# Designing a minibinder against an activator of HSP90 ATPase

The target is an activator of HSP90 ATPase from Sphingobium cloacae, or possibly one domain of it. Its site combines a strand edge available for backbone pairing with hydrophobic surfaces on neighbouring strands and helices.

Target sequence: MECKVVKLDLCPGGGFETRMREDGGEFRPHVEGCFLEILPEARLVFTTVLTEGWRPAEPWLALTAIITFEAEGGGTRYSARVLHRNAADSKKHEDMGFQEGWGTAIDQLAAFVGRSS

Starting minibinder, 88 residues: LSIDVERISESSGEDENYLEVEFRASGGSSKARARLAALIVWGIARPLFKGDVEAAKQFLRQALERFKDDPDAREILEAALEIADEEQ

A model of the two together, with the target as the first chain:
Amino acid sequence: MECKVVKLDLCPGGGFETRMREDGGEFRPHVEGCFLEILPEARLVFTTVLTEGWRPAEPWLALTAIITFEAEGGGTRYSARVLHRNAADSKKHEDMGFQEGWGTAIDQLAAFVGRSS
Amino acid sequence: LSIDVERISESSGEDENYLEVEFRASGGSSKARARLAALIVWGIARPLFKGDVEAAKQFLRQALERFKDDPDAREILEAALEIADEEQ
């Protein structure tokens, strides 16, 4: 699979657009969306129901992702909360491995730190 | 070098229609913070590509090219690519 980044504008109203293709095929839409809020080192909000310039969209999975970074004595609390329109969309996203993806990345980082220490 | 990353919650709120993951990290070096930010970037990128690690890495490389003149973004994206390389 090949990925092409078409837009990645990190500002409110900025577009996010990627396309993908199988080898030799035509590029097709993959993920499209719009950033709603960019607060450096604090919060990022992104949605798929809008595209660049706040234009309404019809995504294959409607969601709003809220990613936060909070200082917490000696460290940082990080969260990713993804809101969906209904329970079916939440389950669809969960079945795609949302929680497993984050857990896998954290486990790999923890293993890397253990090996590198 | 002292990163201590701990997942502190996973939740799904069927009544509220959301998915959430939350974790806490300790450590103060700029390199440690960059690698933790890279973990977040990789955690976003990986699910978007449905487990196709090579496609996710291609996204990260293209993002890196777009932000190559931003030293903080460059450091984070380079670390995310290292995390992605280690997934295999």

All structures and binding outcomes here are computed predictions, not measurements. Each design is made from and compared with the reference, the best design so far. Residues belong to the binder unless marked as the target's.

## Tyr18Lys + Phe67Tyr + Ile83Phe

These swaps are predicted to destabilize the complex greatly. In the reference, Tyr18 lies against target Arg81 and Leu83, Phe67 meets target Leu8 and Leu10, and Ile83 is peripheral. The variant cannot be placed reliably, but lysine beside arginine, or a hydroxyl among leucines, could be costly.

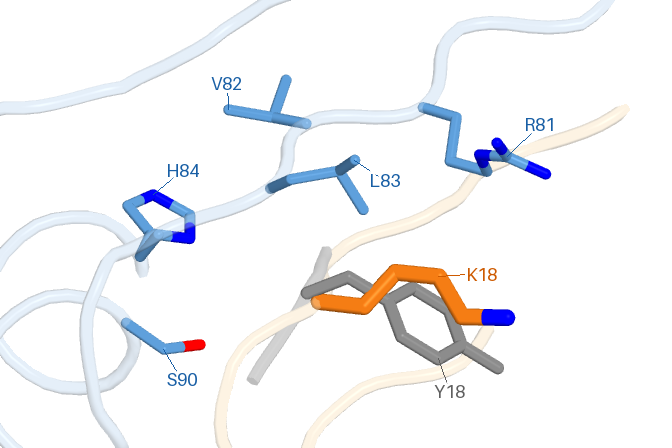
Tyr18Lys, with the old side chain gray, the new one orange, and target Arg81, Leu83 and Ser90 blue. The close-ups each come from a single predicted structure, whose polar contacts are dashed; a bond that most other predictions lack is treated as absent in the text.

## Leu19Asn + Arg24Trp

This pair comes out behind in the prediction, with no dependable structure. Asparagine probably suits Leu19's niche among target His84, His93, Glu94 and Phe98 poorly, while tryptophan cannot keep Arg24's salt bridge to target Glu72.

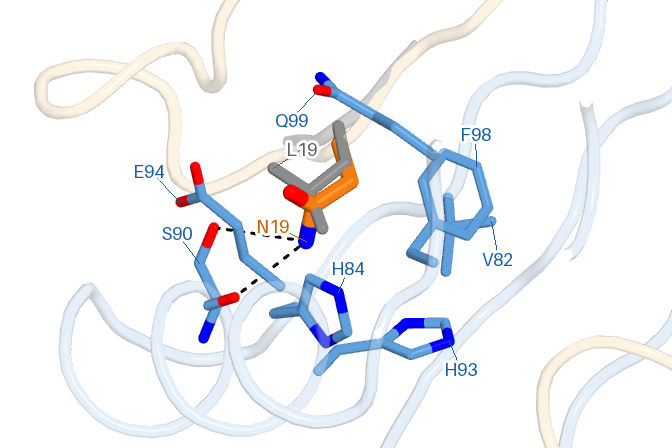
Leu19Asn among target His84, His93, Glu94 and Phe98.

## Glu22Thr + Arg33Gly + Arg46Gln

The combination is predicted to be strongly deleterious, and its binding mode is unresolved. Threonine gives up Glu22's salt bridge with target Arg77. Both binder arginines only graze the target, though glycine may weaken their helix.

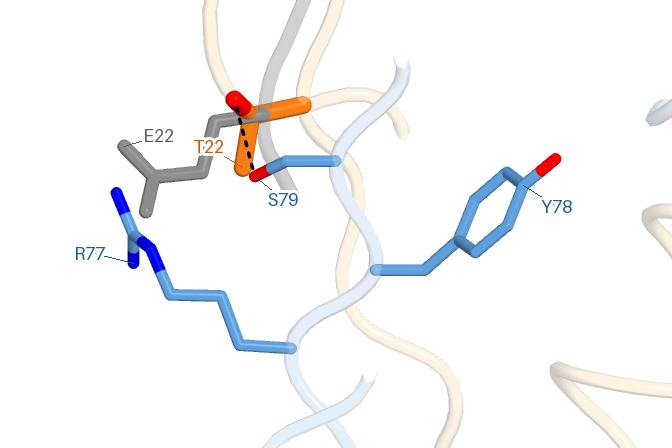
Glu22Thr beside target Arg77, Tyr78 and Ser79.

## Glu10Met + Val21Asn

These swaps are predicted to diminish binding sharply. Glu10 makes little contact, whereas Val21 pairs its backbone with target Ala80 and rests on target Trp102. Burying a polar amide there is a plausible penalty, although the new contacts are uncertain.

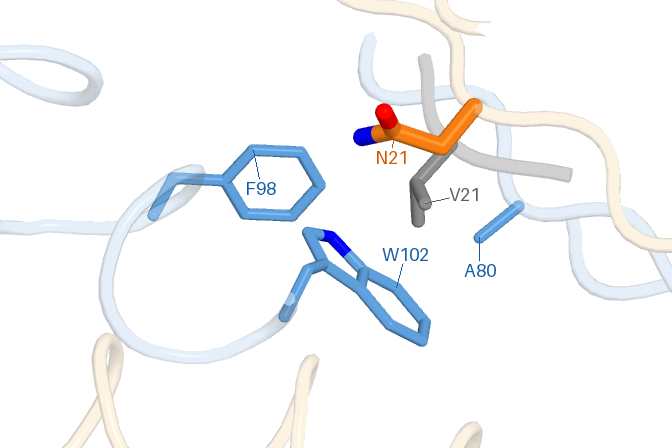
Val21Asn near target Ala80, Phe98 and Trp102.

## Ile3Phe + Ser26Thr + Arg35Gln

This design is predicted to be harmful and yields no trustworthy placement. Arg35 leans on target Phe112 in the reference, while Ile3 and Ser26 hardly reach the target. These contacts do not identify a cause.

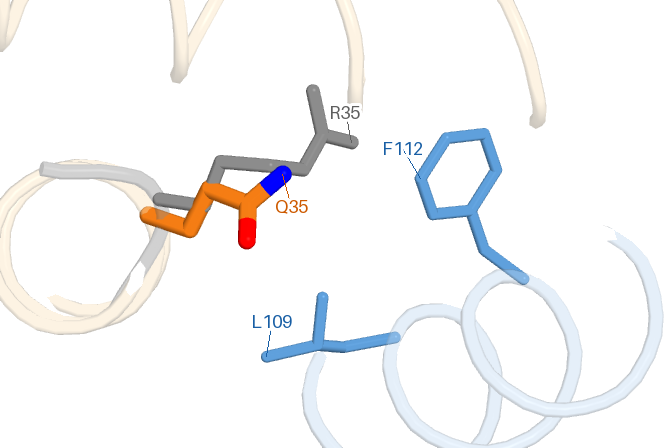
Arg35Gln overlaid on the reference pose, near target Leu109 and Phe112.

## Leu48Arg + Arg66Lys + Glu86Pro

The trio falls far behind in the prediction, without a settled geometry. Leu48 covers target Val31, a nonpolar contact that probably suits arginine badly. Lysine may also alter Arg66's salt bridge to target Asp9, and proline constrains the binder's tail.

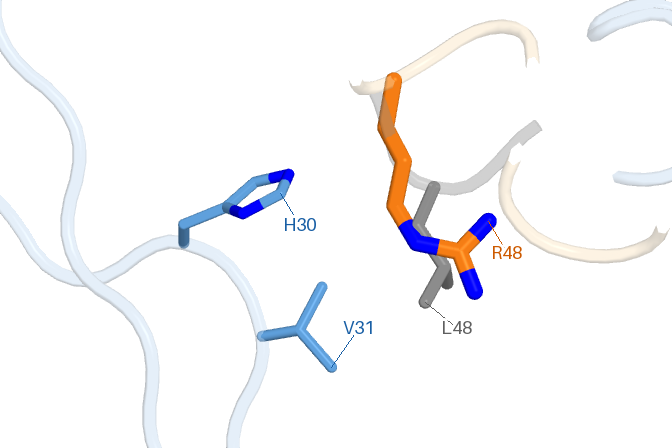
Leu48Arg overlaid on the reference pose, beside target His30 and Val31.

## Phe23Met + Leu36Met + Phe59Trp

These swaps are predicted to be very harmful. Phe23 sits among target Tyr78, Trp102 and Ile106, Leu36 shares that tyrosine, and Phe59 meets target Val5, Phe16 and Thr18. No reliable complex emerges despite all three staying hydrophobic, which suggests that shape matters.

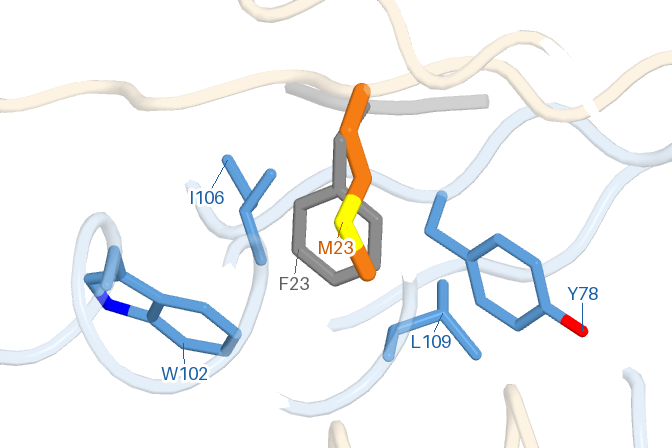
Phe23Met among target Tyr78, Trp102, Ile106 and Leu109.

## Phe23Leu + Ser26Thr + Arg46Asp

This set is predicted to destabilize the complex severely, leaving its arrangement unclear. Leucine may not replace Phe23's flat ring against the target's aromatics. Ser26 and Arg46 make only marginal contacts, but their swaps could contribute too.

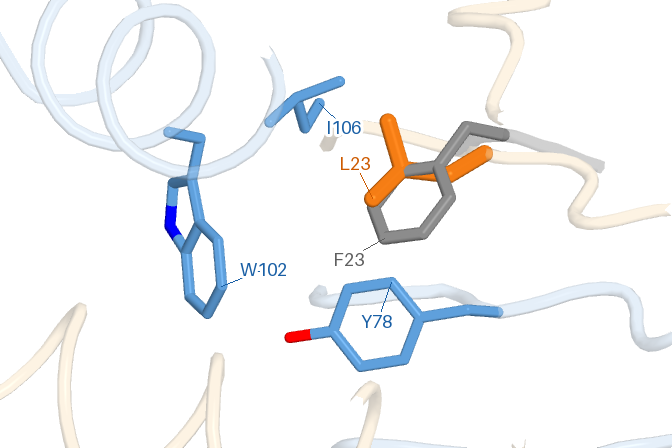
Phe23Leu facing target Tyr78, Trp102 and Ile106.

## Glu10Ser + Pro47Asp

This pair is predicted to boost binding greatly and becomes the reference. Pro47 only brushes target Met96, whereas Asp47 hydrogen-bonds to target His93 and lies against target Phe98. Ser10 stays peripheral.

Elsewhere, Arg46 gains a hydrogen bond to the backbone of target Gly101 and contact with target Thr104, and Ala84's backbone bonds to target Gln108. Phe23 and Ile40 lose contact with target Tyr78 and Phe69, respectively. Replacing proline may relax the helix while adding a polar partner for histidine, but neither swap is tested alone. Both carry forward.

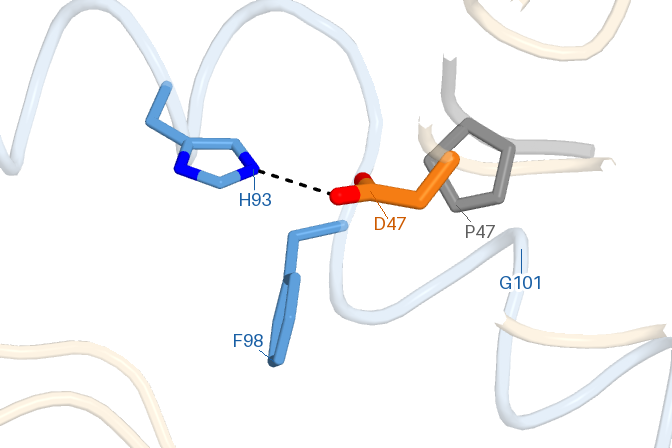
Pro47Asp beside target His93, Phe98 and Gly101.

## Gly43Thr + Gln58His + Gln88Asn

The design comes out far behind the new reference in the prediction, with no credible placement. Gly43 lies near target Trp102 and Ala105, where threonine may not fit. Histidine could disrupt Gln58's hydrogen bond to the backbone of target Cys3, while Gln88 has little contact to lose.

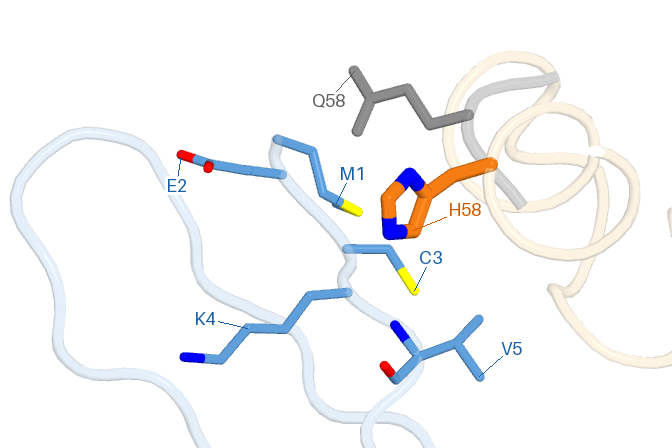
Gln58His alongside target Met1 through Val5.

## Leu39Ile + Arg46Glu

These swaps are predicted to be highly deleterious, and the new contacts are undetermined. Leu39 fits against target Ala105, Ile106 and Leu109, where different branching may pack poorly. Glutamate cannot donate Arg46's hydrogen bond to the backbone of target Gly101.

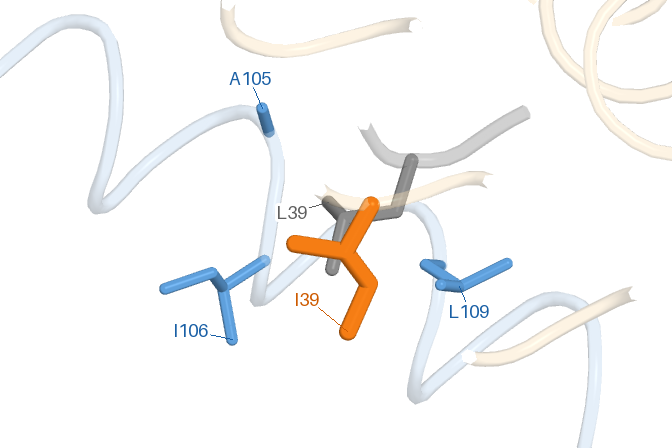
Leu39Ile against target Ala105, Ile106 and Leu109.

## Leu19Phe + Glu22Lys + Ile44Glu

This combination is predicted to diminish binding greatly. Without a dependable structure, each swap is suspect. Phenylalanine may crowd Leu19's niche, lysine puts a like charge by target Arg77, and glutamate replaces Ile44's hydrophobic contact with target Ile67 and Trp102.

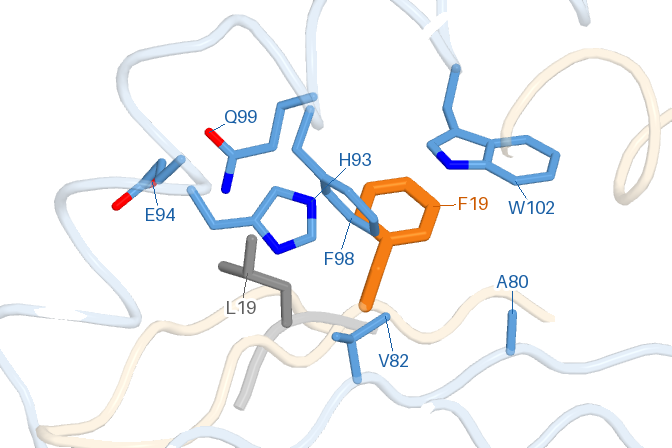
Leu19Phe overlaid on the reference pose, among target Val82, His93, Glu94 and Phe98.

## Ser12Thr + Tyr18Phe + Leu36Phe

These swaps are predicted to be very harmful, and the binder's position is uncertain. Ser12 is peripheral, and Phe18 retains the ring that meets target Arg81 and Leu83. Extra bulk at position 36 might crowd target Tyr78, but the contacts offer no firm explanation.

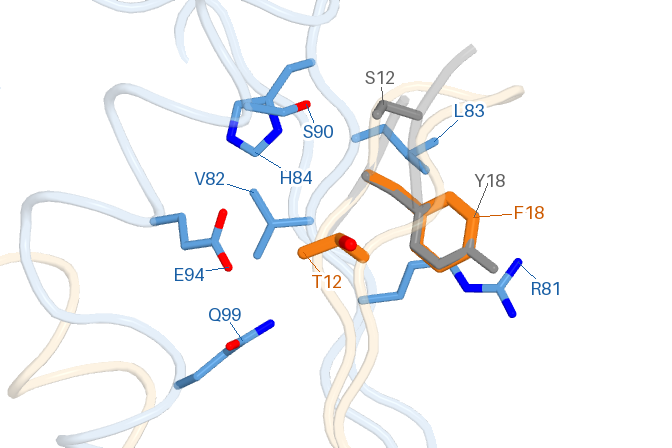
Tyr18Phe and Ser12Thr with target Arg81, Leu83, Ser90 and Glu94.

## Arg35Lys + Leu48Gln

The pair is predicted to destabilize the complex strongly. Lys35 keeps contact with target Phe112 and adds target Val113. Gln48 still meets target Val31 but loses the backbone hydrogen bond to target His30. Arg66 also releases target Leu8, and Glu86 releases target Gln108. These losses may outweigh the gains, which include Phe23 returning to target Tyr78.

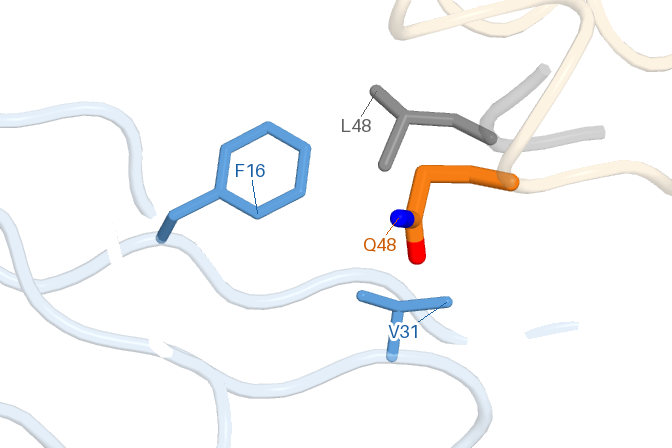
Leu48Gln near target Phe16 and Val31.

## Ser10Asp + Gly43Asn + Gln88Leu

This design lands far behind in the prediction and has no reliable docked form. All three positions make only slight contact in the reference. A second setback involving Gly43 suggests little room beside target Trp102 and Ala105, though neither design isolates it.

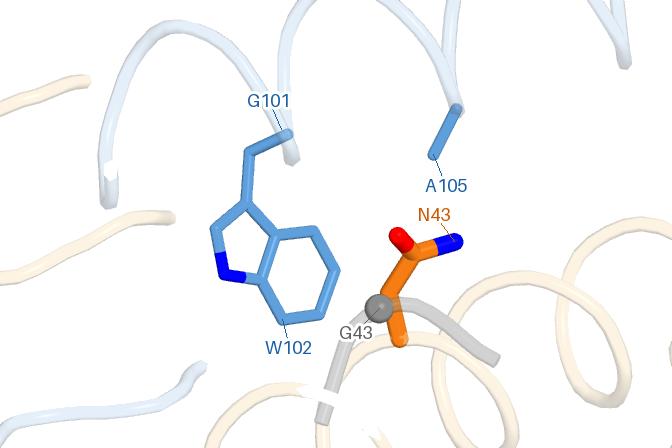
Gly43Asn next to target Gly101, Trp102 and Ala105.

## Tyr18Trp + Lys50Leu + Gln62Glu

The swaps are predicted to be strongly deleterious. Trp18 keeps its packing but loses the backbone hydrogen bond to target Ser90. Leu50 retains target Trp60 and Met96 and adds target His93. Glu62 loses the hydrogen bonds to the backbone of target Cys3 and Val5, plausibly because it lacks glutamine's amide donor. Leu39, Ile40 and Trp42 also shed contacts with a target helix.

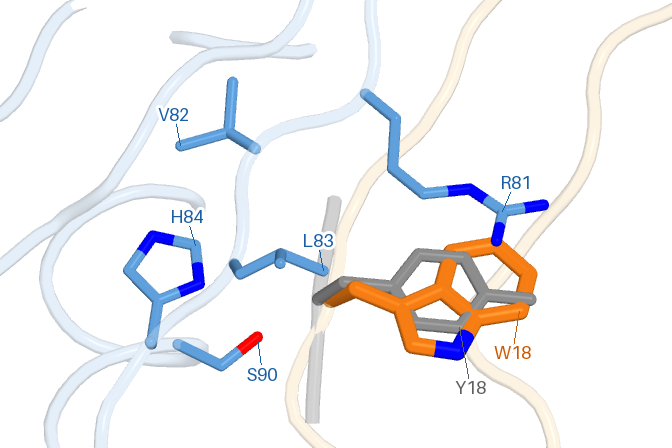
Tyr18Trp beside target Arg81, Leu83 and Ser90.

## Glu22Asp + Arg35Gln + Glu82Asp

This set is predicted to be beneficial and becomes the reference. The shorter Asp22 trades the salt bridge with target Arg77 for a hydrogen bond to target Ser79. Gln35 largely withdraws from target Phe112, while Asp82 stays against it.

Leu1 gains target Leu109, Asp52 bonds to the backbone of target Met1, and Phe23 shifts from target Trp102 and Ile106 to target Tyr78. These mixed changes do not clearly explain the gain. Arg35Gln also appears in an earlier losing design, so its own effect is unknown.

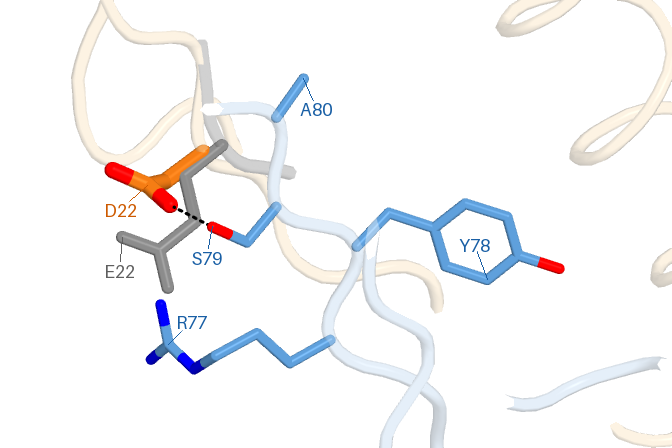
Glu22Asp beside target Arg77, Tyr78, Ser79 and Ala80.

## Glu10Ser + Glu22Asp + Arg35Gln + Pro47Asp + Glu82Asp

The best design overall carries these swaps and comes out far ahead of the start in the prediction, with a confidently modelled interface.

Final sequence: LSIDVERISSSSGEDENYLEVDFRASGGSSKARAQLAALIVWGIARDLFKGDVEAAKQFLRQALERFKDDPDAREILEAALDIADEEQ

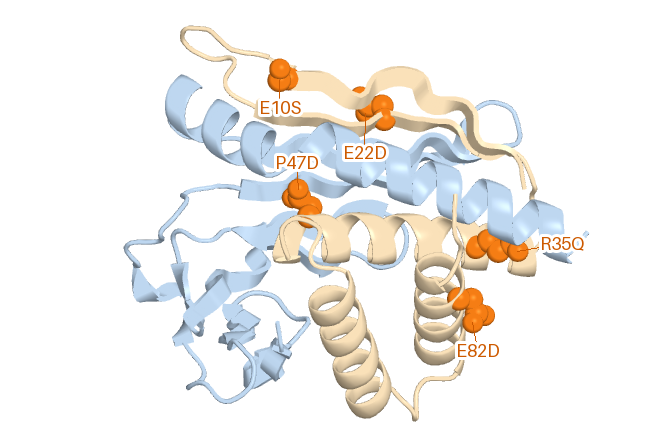
The final complex, with the target pale blue, the binder pale orange, and side chains changed from the start as orange spheres.

## What the target wants from a binder

The predictions favor a binder strand, spanning positions 17 to 25, that pairs with the backbone of target Thr76 to His84. It carries compact hydrophobic side chains at 19 and 21, tyrosine at 18 and phenylalanine at 23. Its polar face offers Glu20 to target Arg81, Asp22 to target Ser79 and Arg24 to target Glu72.

On the binder's helices, they favor nonpolar packing from Leu39, Ile40, Ile44, Leu48, Phe49, Phe59 and Phe67. Aspartate at 47 partners target His93, while Arg46, Gln58 and Gln62 supply hydrogen-bonding side chains to the target's backbone.

Because every swap comes with others, the cautions are inferences. The predictions favor avoiding polar replacements at hydrophobic contacts, added bulk at Gly43, a positive charge at 22, and acidic side chains at 46 or 62.